A site made of exposed strands and loops poses a mixed chemical problem: a binder has to cover nonpolar side chains while finding partners for the backbone groups and charges that lie between them. Here the site belongs to a DUF1659 domain-containing protein from Eubacteriales, possibly a single domain of it, and the binder is a nanobody. All structures and binding effects described here are inferred by computation, not measured.

Target sequence: MAVQAEVKSVKLQIKYLGEVVNGRQTYITKTYNRVKPNAQNQDIYDVGKIIAGLQTNPLYGISKSEDSGLSEA

Starting nanobody: QVQLVESGGGLVQAGGSLRLSCAASGYVDGLTYVGWYRQAPGKERELVAGINFVYGPIYYADSVKGRFTISRDNAKNTVYLQMNSLKPEDTAVYYCAAPPPEHDEDWYWGQGTQVTVSS

Predicted complex (target, then binder):
């Protein structure tokens, strides 16, 4: 019995720092759905950097969210 | 919890350099990011540089690009801000700050270190 995984969806998430309000650091998160499941991590990261460079909030982090189904072969 | 302690501030002439240190202690296993902020009198606190330990992006504000460098010593739980070609406009209290492991709590902030750049 072999369990296999199939990627169901991939999202690109870009998190920015917002303004500091009353001493508290705030966040802004943008999520981009429908990333191609076989997209290379370097390409996803590079796209995230390009998007982040087109706006003024400080880039905090770039991440990939991957959801996979598990099944028996 | 985490404590952050800044050091390395002082008085320097324009064109000079300073290196700030942000030493983290306590429960440091959960630290994922450190930002250097500054606040000049009568102005709002602004982020000047940030380093993400997990994803790897480094951020610099436009006003400091090419002059400031943020770096991390993995072994010492210390983040540095190398400040070169200092200008009087860089005069401020510099703070380091880091997020808690849980986003529903306030960030940790250091006490601040004064940087004064004379013309």
């Amino acid at each position: 019995m072999a369990v296999q995984a199939e990627v169901k969806s991939v999202k690109l998430q870009i998190k920015y720092l917002g303004e500091v309000v009353n001493g508290r650091q705030t966040y802004i998160t943008k999520t981009y759905n429908r990333v191609k499941p076989n997209a290379q991590n370097q390409d996803i990261y590079d796209v995230g950097k390009i998007i982040a460079g087109l706006q003024t909030n400080p880039l905090y982090g770039i991440s990939k969210s991957e959801d996979s189904g598990l099944s028996e072969a | 919890q985490v404590q952050l302690v800044e050091s390395g501030g002082g008085l320097v002439q324009a064109g000079g350099s300073l290196r700030l240190s942000c030493a983290a202690s306590g429960y440091v296993d959960g630290l994922t990011y450190v930002g250097w902020y500054r606040q000049a009198p009568g102005k709002e606190r602004e982020l000047v540089a940030g380093i993400n330990f997990v994803y790897g992006p480094i951020y610099y504000a436009d006003s400091v690009k090419g002059r400031f460098t943020i770096s991390r010593d993995n072994a010492k739980n210390t983040v540095y801000l190398q400040m070169n070609s200092l200008k009087p406009e860089d005069t401020a209290v510099y703070y380091c700050a880091a997020p808690p492991p849980e986003h529903d709590e306030d960030w940790y902030w250091g006490q601040g270190t004064q940087v004064t750049v004379s013309s």

Numbering runs sequentially along each chain, without an antibody scheme. In the starting model, the nanobody uses its binding loops, CDR1, CDR2 and CDR3, together with its framework, where Y37 meets target V20 and Q25 and L47 rests on target P58. Each candidate is made from and compared with the best design so far, the incumbent.

## Candidate 1: Y59R

Y59R is predicted to impair binding, so the starting design remains the incumbent. Binder Y59, in CDR2, lies against target P58, a common pairing in which an aromatic face covers a proline ring. Arginine offers a flexible, charged chain instead, which may cover it less well. The variant has no reliable modelled pose, so its new contacts are unknown.

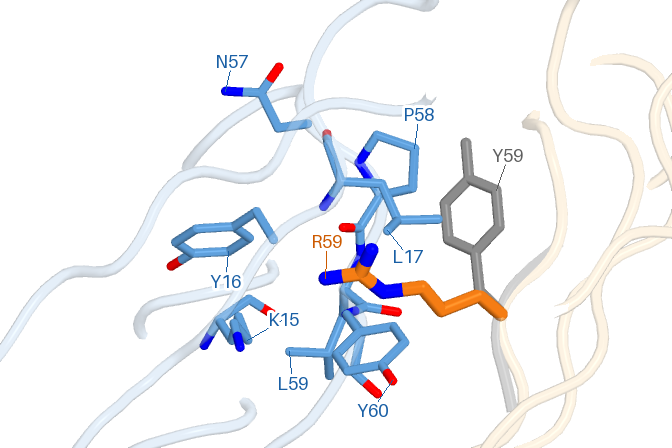
Y59R overlaid on the incumbent's pose, with the old side chain in gray, the new one in orange and target residues, including N57, P58 and L59, in blue. Each close-up shows one of several predicted models, with close polar atoms joined by dashes; the description keeps to bonds found in a majority of the models.

## Candidate 2: W107Y

W107Y scores below the incumbent and is dropped. In CDR3, W107 contacts target L17, Q25, Y27 and Y60 and hydrogen bonds to Y27. Tyrosine is also aromatic and can donate a hydrogen bond, but its ring is smaller and its donor sits elsewhere. It probably cannot span the same surface, although the variant's placement is too uncertain to show this.

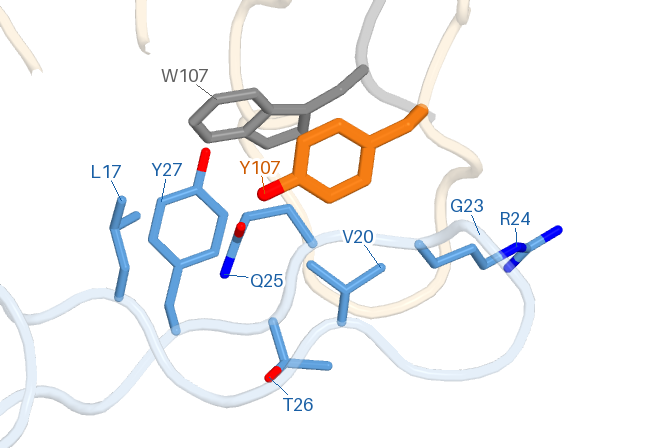
W107Y on the incumbent's pose, near target L17, Q25 and Y27.

## Candidate 3: Y33R

Predicted affinity falls with Y33R, and the tyrosine stays. This CDR1 residue sits against target L17 and Y60, a largely nonpolar patch. The arginine variant cannot be placed with confidence, but burying a charge on such a surface would mean stripping away its water with little in return.

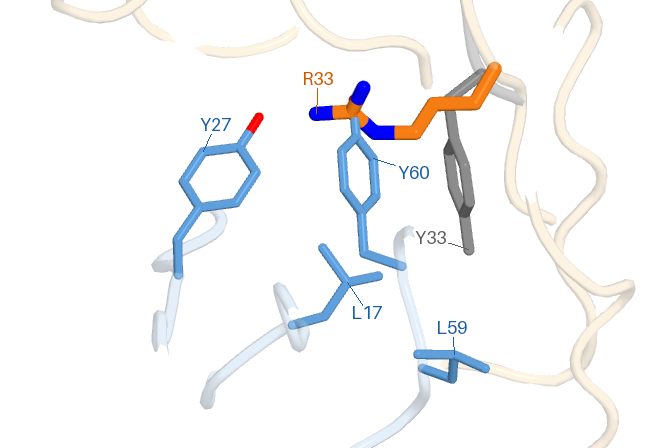
Y33R on the incumbent's pose, with target L17, Y27, L59 and Y60.

## Candidate 4: Y33K

The Y33K variant is also expected to be a weaker binder and is set aside. Lysine has a stretch of hydrocarbon, but no flat face to present to target L17 and Y60 as tyrosine does. Again no dependable pose emerges. With arginine, it suggests that a long, positively charged chain is a poor substitute for this ring.

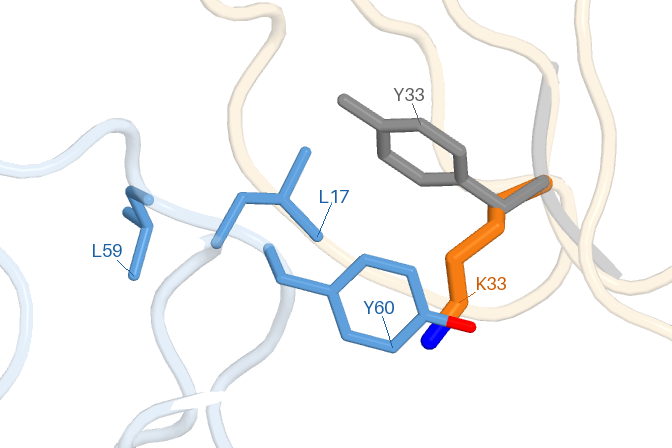
Y33K on the incumbent's pose, beside target L17, L59 and Y60.

## Candidate 5: Y55S+P99I

Y55S+P99I is disfavored by the calculation, and neither substitution is kept. In the incumbent, Y55 of CDR2 covers target G61, and P99 of CDR3 leans on target Y60. Serine removes most of the first side chain, while isoleucine releases the backbone restraint that proline imposes. Either could be costly, and without a trustworthy pose or separate variants their effects cannot be told apart.

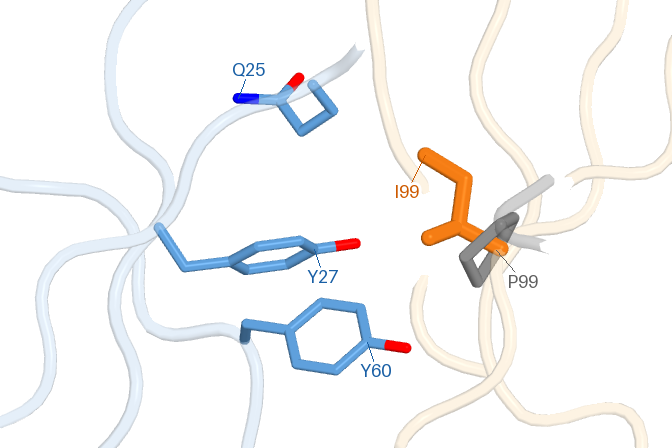
The P99I substitution, with target Q25, Y27 and Y60.

## Candidate 6: Y59K

Y59K lowers predicted affinity, leaving the incumbent in place. It removes the ring that covers target P58, and where the lysine would settle is unresolved. Both positively charged replacements tried here fare poorly, which could reflect the added charge, the missing aromatic surface or both.

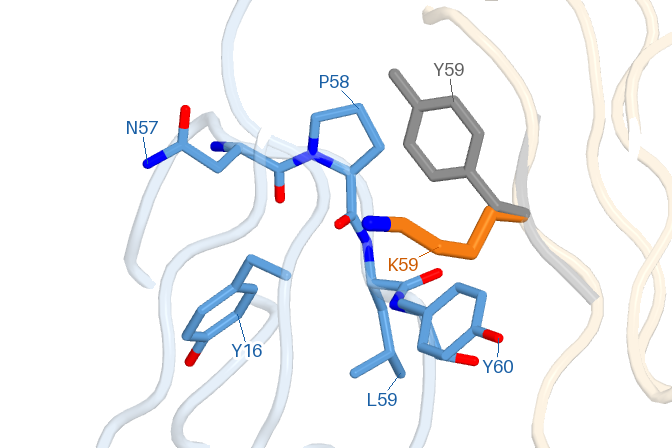
Y59K on the incumbent's pose, near target N57, P58 and L59.

## Candidate 7: Y33P

Y33P scores below the incumbent and goes no further. Proline is nonpolar, but it lacks tyrosine's reach toward target L17 and Y60 and may distort the CDR1 backbone. The model gives no firm arrangement for it. Since proline is uncharged, charge alone cannot account for the losses at binder position 33.

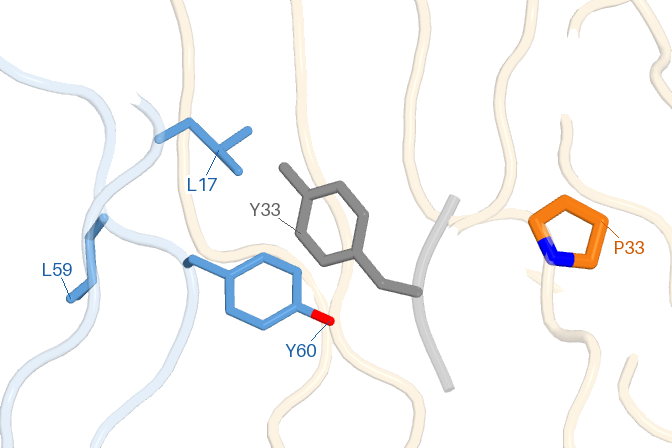
Y33P on the incumbent's pose, with target L17, L59 and Y60.

## Candidate 8: Y33Q+Y59S

Together, Y33Q+Y59S are predicted to impair binding, and both are discarded. Neutral polar side chains replace the rings that meet target L17 and Y60 at one position and target P58 at the other. The resulting pose is uncertain. Loss of nonpolar contact is a reasonable explanation, though the share of each substitution is unknown.

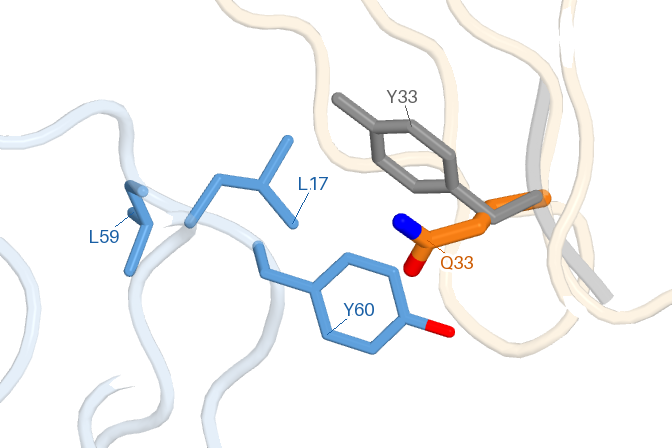
The Y33Q substitution on the incumbent's pose, facing target L17, L59 and Y60.

## Candidate 9: P57D

With P57D, predicted affinity rises sharply, and this candidate becomes the incumbent. The CDR2 proline rests on target L59, whereas the aspartate forms a salt bridge with K49 on a target helix.

The model also changes some distance away. Framework E44 now lies against target V20 and hydrogen bonds to the backbone of target N22 and G23, while binder Y37 loses its packing against target Q25. The gain may therefore come from the charge pair, from a freer CDR2 backbone that lets the nanobody seat differently, or from both.

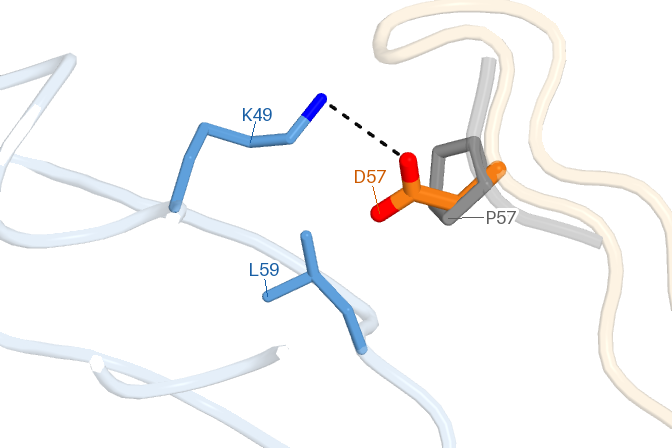
P57D with target K49 and L59, the previous binder overlaid on the new pose.

## Candidate 10: N52P

N52P is expected to give a weaker binder and is not retained. In the incumbent, N52 of CDR2 hydrogen bonds to the backbone of target L59 and Y60. Proline has no polar side-chain group to do this and makes no lasting contact. Binder E44 also loses its hold on target V20, N22 and G23, and a new hydrogen bond from binder W109 to the backbone of target G23 apparently does not compensate.

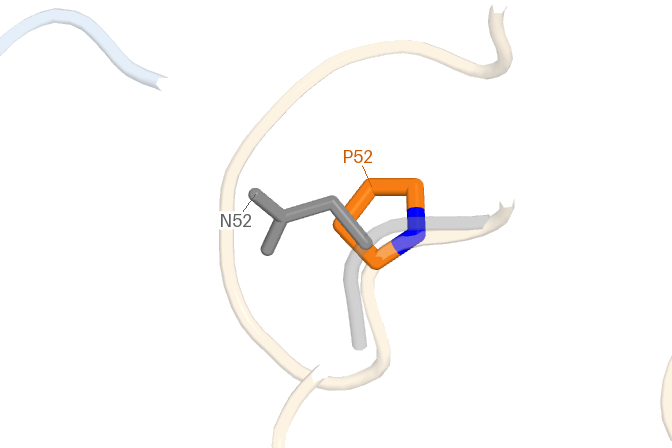
N52P, with the previous binder overlaid on the new pose and no target residue near enough to draw.

## Candidate 11: P99V+H103L

P99V+H103L scores far below the incumbent and is rejected. Both positions are in CDR3, where P99 touches target Y60 and H103 has no persistent partner. No credible pose is found for the variant. Loss of P99 is shared with candidate 5, which makes its ring or its rigidity a suspect, but neither candidate changes it alone, and H103L could affect the loop's shape.

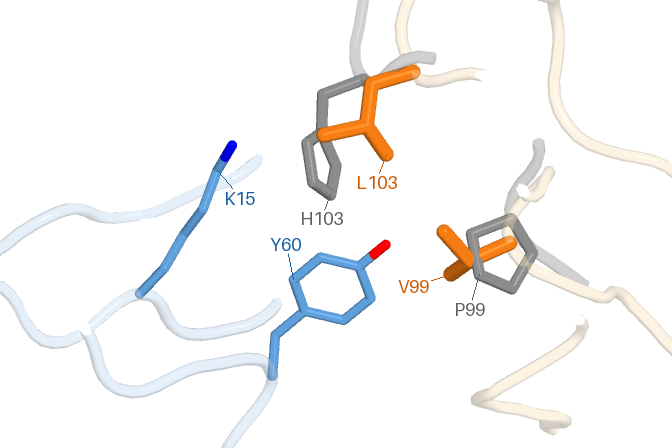
P99V+H103L on the incumbent's pose, with target K15 and Y60.

## Candidate 12: T32I

T32I leaves predicted affinity about the same, so the incumbent stands. The CDR1 threonine only grazes target Y60, and the larger, nonpolar isoleucine packs against it. Meanwhile, the hydrogen bond between the backbone of binder Y55 and target K49 disappears. These changes may offset each other, which is why a new contact has to be judged alongside the rest of the interface.

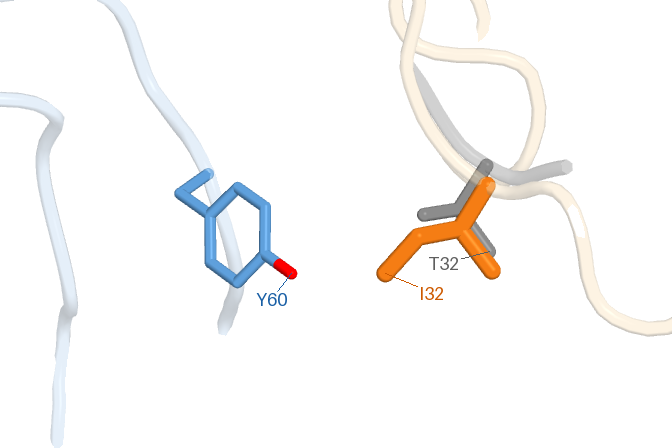
T32I next to target Y60.

## Candidate 13: N52Y

N52Y is strongly disfavored by the calculation, and asparagine is retained. Its hydrogen bonds to the backbone of target L59 and Y60 give way to a glancing contact between tyrosine and Y60. Nearby, binder Y55 loses its packing against target L59 and G61 and its backbone hydrogen bond to target K49. The bulky ring probably unsettles CDR2. With N52P, this suggests that the position needs a compact group able to pair with the target backbone.

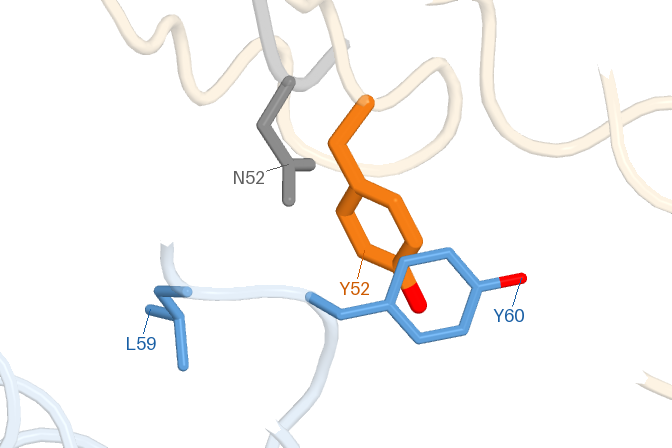
N52Y beside target L59 and Y60.

## Candidate 14: Y59W

Y59W is predicted to improve binding and joins P57D in the new incumbent. Tryptophan keeps tyrosine's contact with target P58 and adds a hydrogen bond to the backbone of target T56. Binder Y37 also regains its packing against target Q25. An indole offers both a broad face and an NH donor, which seems to suit this loop. A preference for aromatic surface would also explain the earlier results with arginine, lysine and serine.

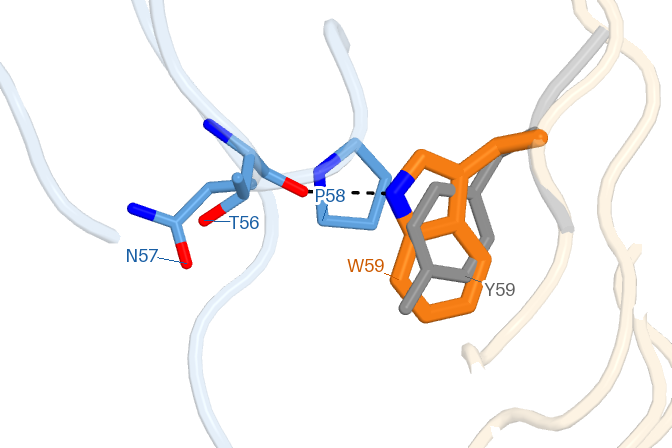
Y59W with target T56, N57 and P58.

## Candidate 15: D104Y+D106N

D104Y+D106N scores about level with the incumbent and is not carried forward. Position 104 of CDR3 has no stable target contact as either residue. At binder position 106, a salt bridge to target R24 becomes a hydrogen bond, and elsewhere binder Y37 stops packing against target Q25. A neutral partner for R24 may be sufficient, perhaps because water weakens the charge attraction, although compensation by D104Y cannot be excluded.

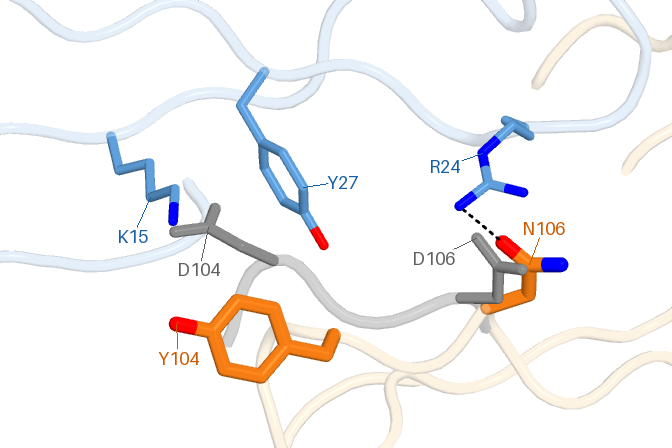
D104Y+D106N with target K15, R24 and Y27.

## Candidate 16: Y55V+D104E

The Y55V+D104E variant is expected to be a stronger binder, and both substitutions pass into the incumbent. By this stage, binder Y55 contacts target Y45, L59, G61 and I62 and hydrogen bonds to the I62 backbone. Valine keeps the packing against Y45 and L59 and the bond from its own backbone to target K49, but gives up G61 and I62. Binder D57 exchanges its salt bridge to K49 for packing against target L59. E104, like the aspartate before it, makes no regular contact.

These contacts do not readily explain the gain, and neither substitution can be credited alone. They do suggest that the design can fare well without the D57 salt bridge.

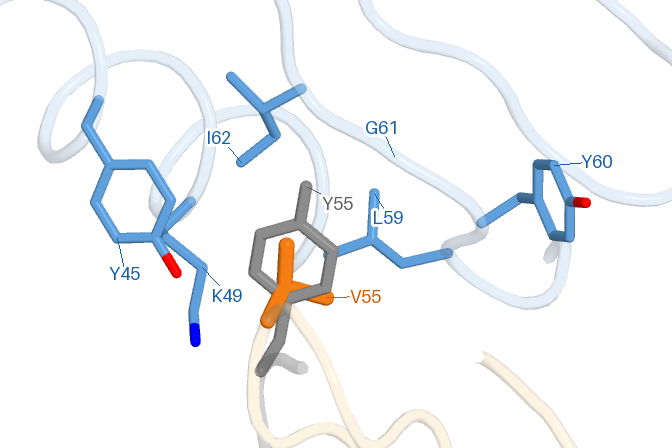
The Y55V substitution among target Y45, K49, L59, G61 and I62.

## Candidate 17: V54I

Predicted binding is essentially unchanged by V54I, so valine stays. Both side chains at this CDR2 position merely brush target Y45. The extra carbon seems to find no useful surface to cover.

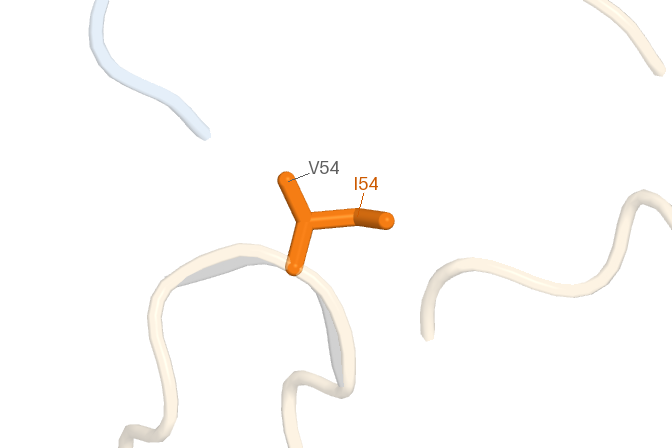
V54I, with no target residue close enough to be shown.

## Candidate 18: G30H+Y33F

G30H+Y33F is neither favored nor disfavored by the calculation, and the incumbent is kept. In CDR1, position 30 has no sustained target contact before or after. Phenylalanine at position 33 preserves the contact with target L17 but not that with target Y60. Unless H30 hides a cost, the ring appears to matter more than tyrosine's hydroxyl.

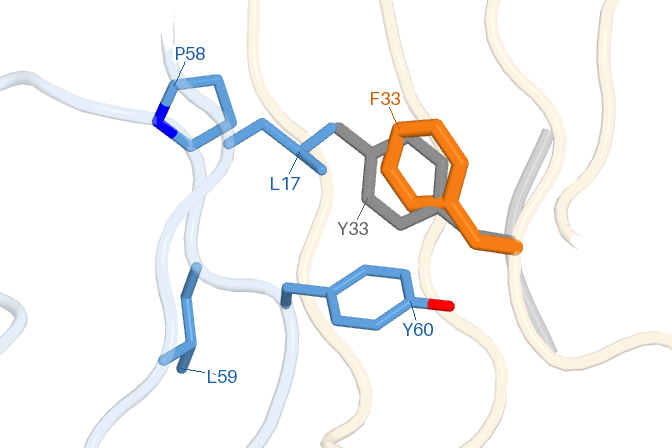
The Y33F substitution with target L17, P58, L59 and Y60.

## Candidate 19: Y33A

Predicted affinity falls steeply with Y33A, which is not adopted. Alanine leaves only a methyl group where the ring meets target L17 and Y60, and the variant has no well-defined pose. It introduces neither a charge nor proline's backbone restraint, so it gives the clearest indication that the missing ring is itself the problem.

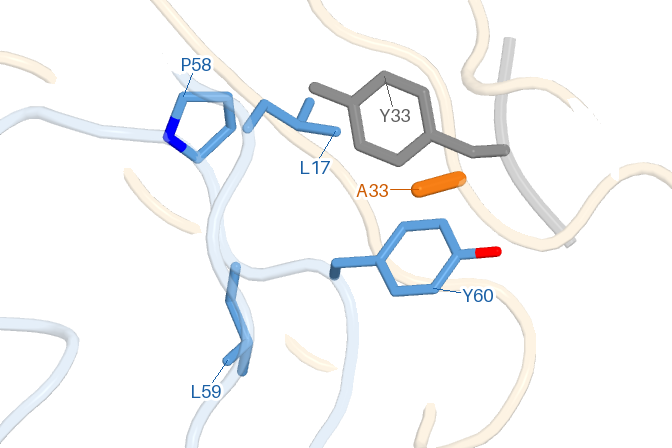
Y33A on the incumbent's pose, near target L17, P58, L59 and Y60.

## The final design and what the target asks for

The best design is candidate 16, which carries Y55V+P57D+Y59W+D104E. It has a confidently modelled interface and is expected to be a far stronger binder than the starting nanobody.

Final sequence: QVQLVESGGGLVQAGGSLRLSCAASGYVDGLTYVGWYRQAPGKERELVAGINFVVGDIWYADSVKGRFTISRDNAKNTVYLQMNSLKPEDTAVYYCAAPPPEHEEDWYWGQGTQVTVSS

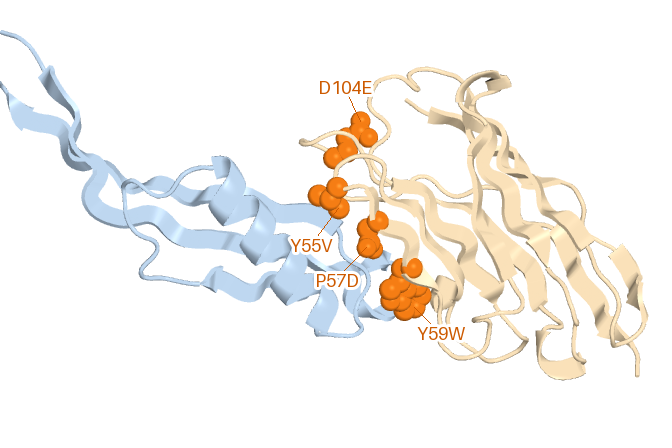
The whole final complex, with the target in pale blue, the binder in pale orange and the side chains that differ from the start as orange spheres.

The predictions favor aromatic cover for the target's nonpolar surface. That means tyrosine, or probably phenylalanine, at binder position 33 against target L17, tryptophan at 107 across target L17, Q25, Y27 and Y60, and tryptophan at 59 over target P58. Around these rings, they favor compact polar residues in CDR2: N52 to pair with the target backbone, and aspartate over proline at 57, whose value may extend beyond a salt bridge. Valine suits binder position 55, at least alongside E104. The framework completes the modelled interface, with binder Y37, E44 and R45 gathered around target V20 and binder L47 on target P58.

The calculations argue against charged, small or other nonaromatic replacements at binder positions 33 and 59, a smaller ring at 107, and proline or a bulky ring at 52. Keeping binder P99 is prudent, though the evidence comes only from paired substitutions. Little is predicted to come from isoleucine at binder positions 32 or 54, and position 106 appears to tolerate either a charged or a neutral polar partner for target R24.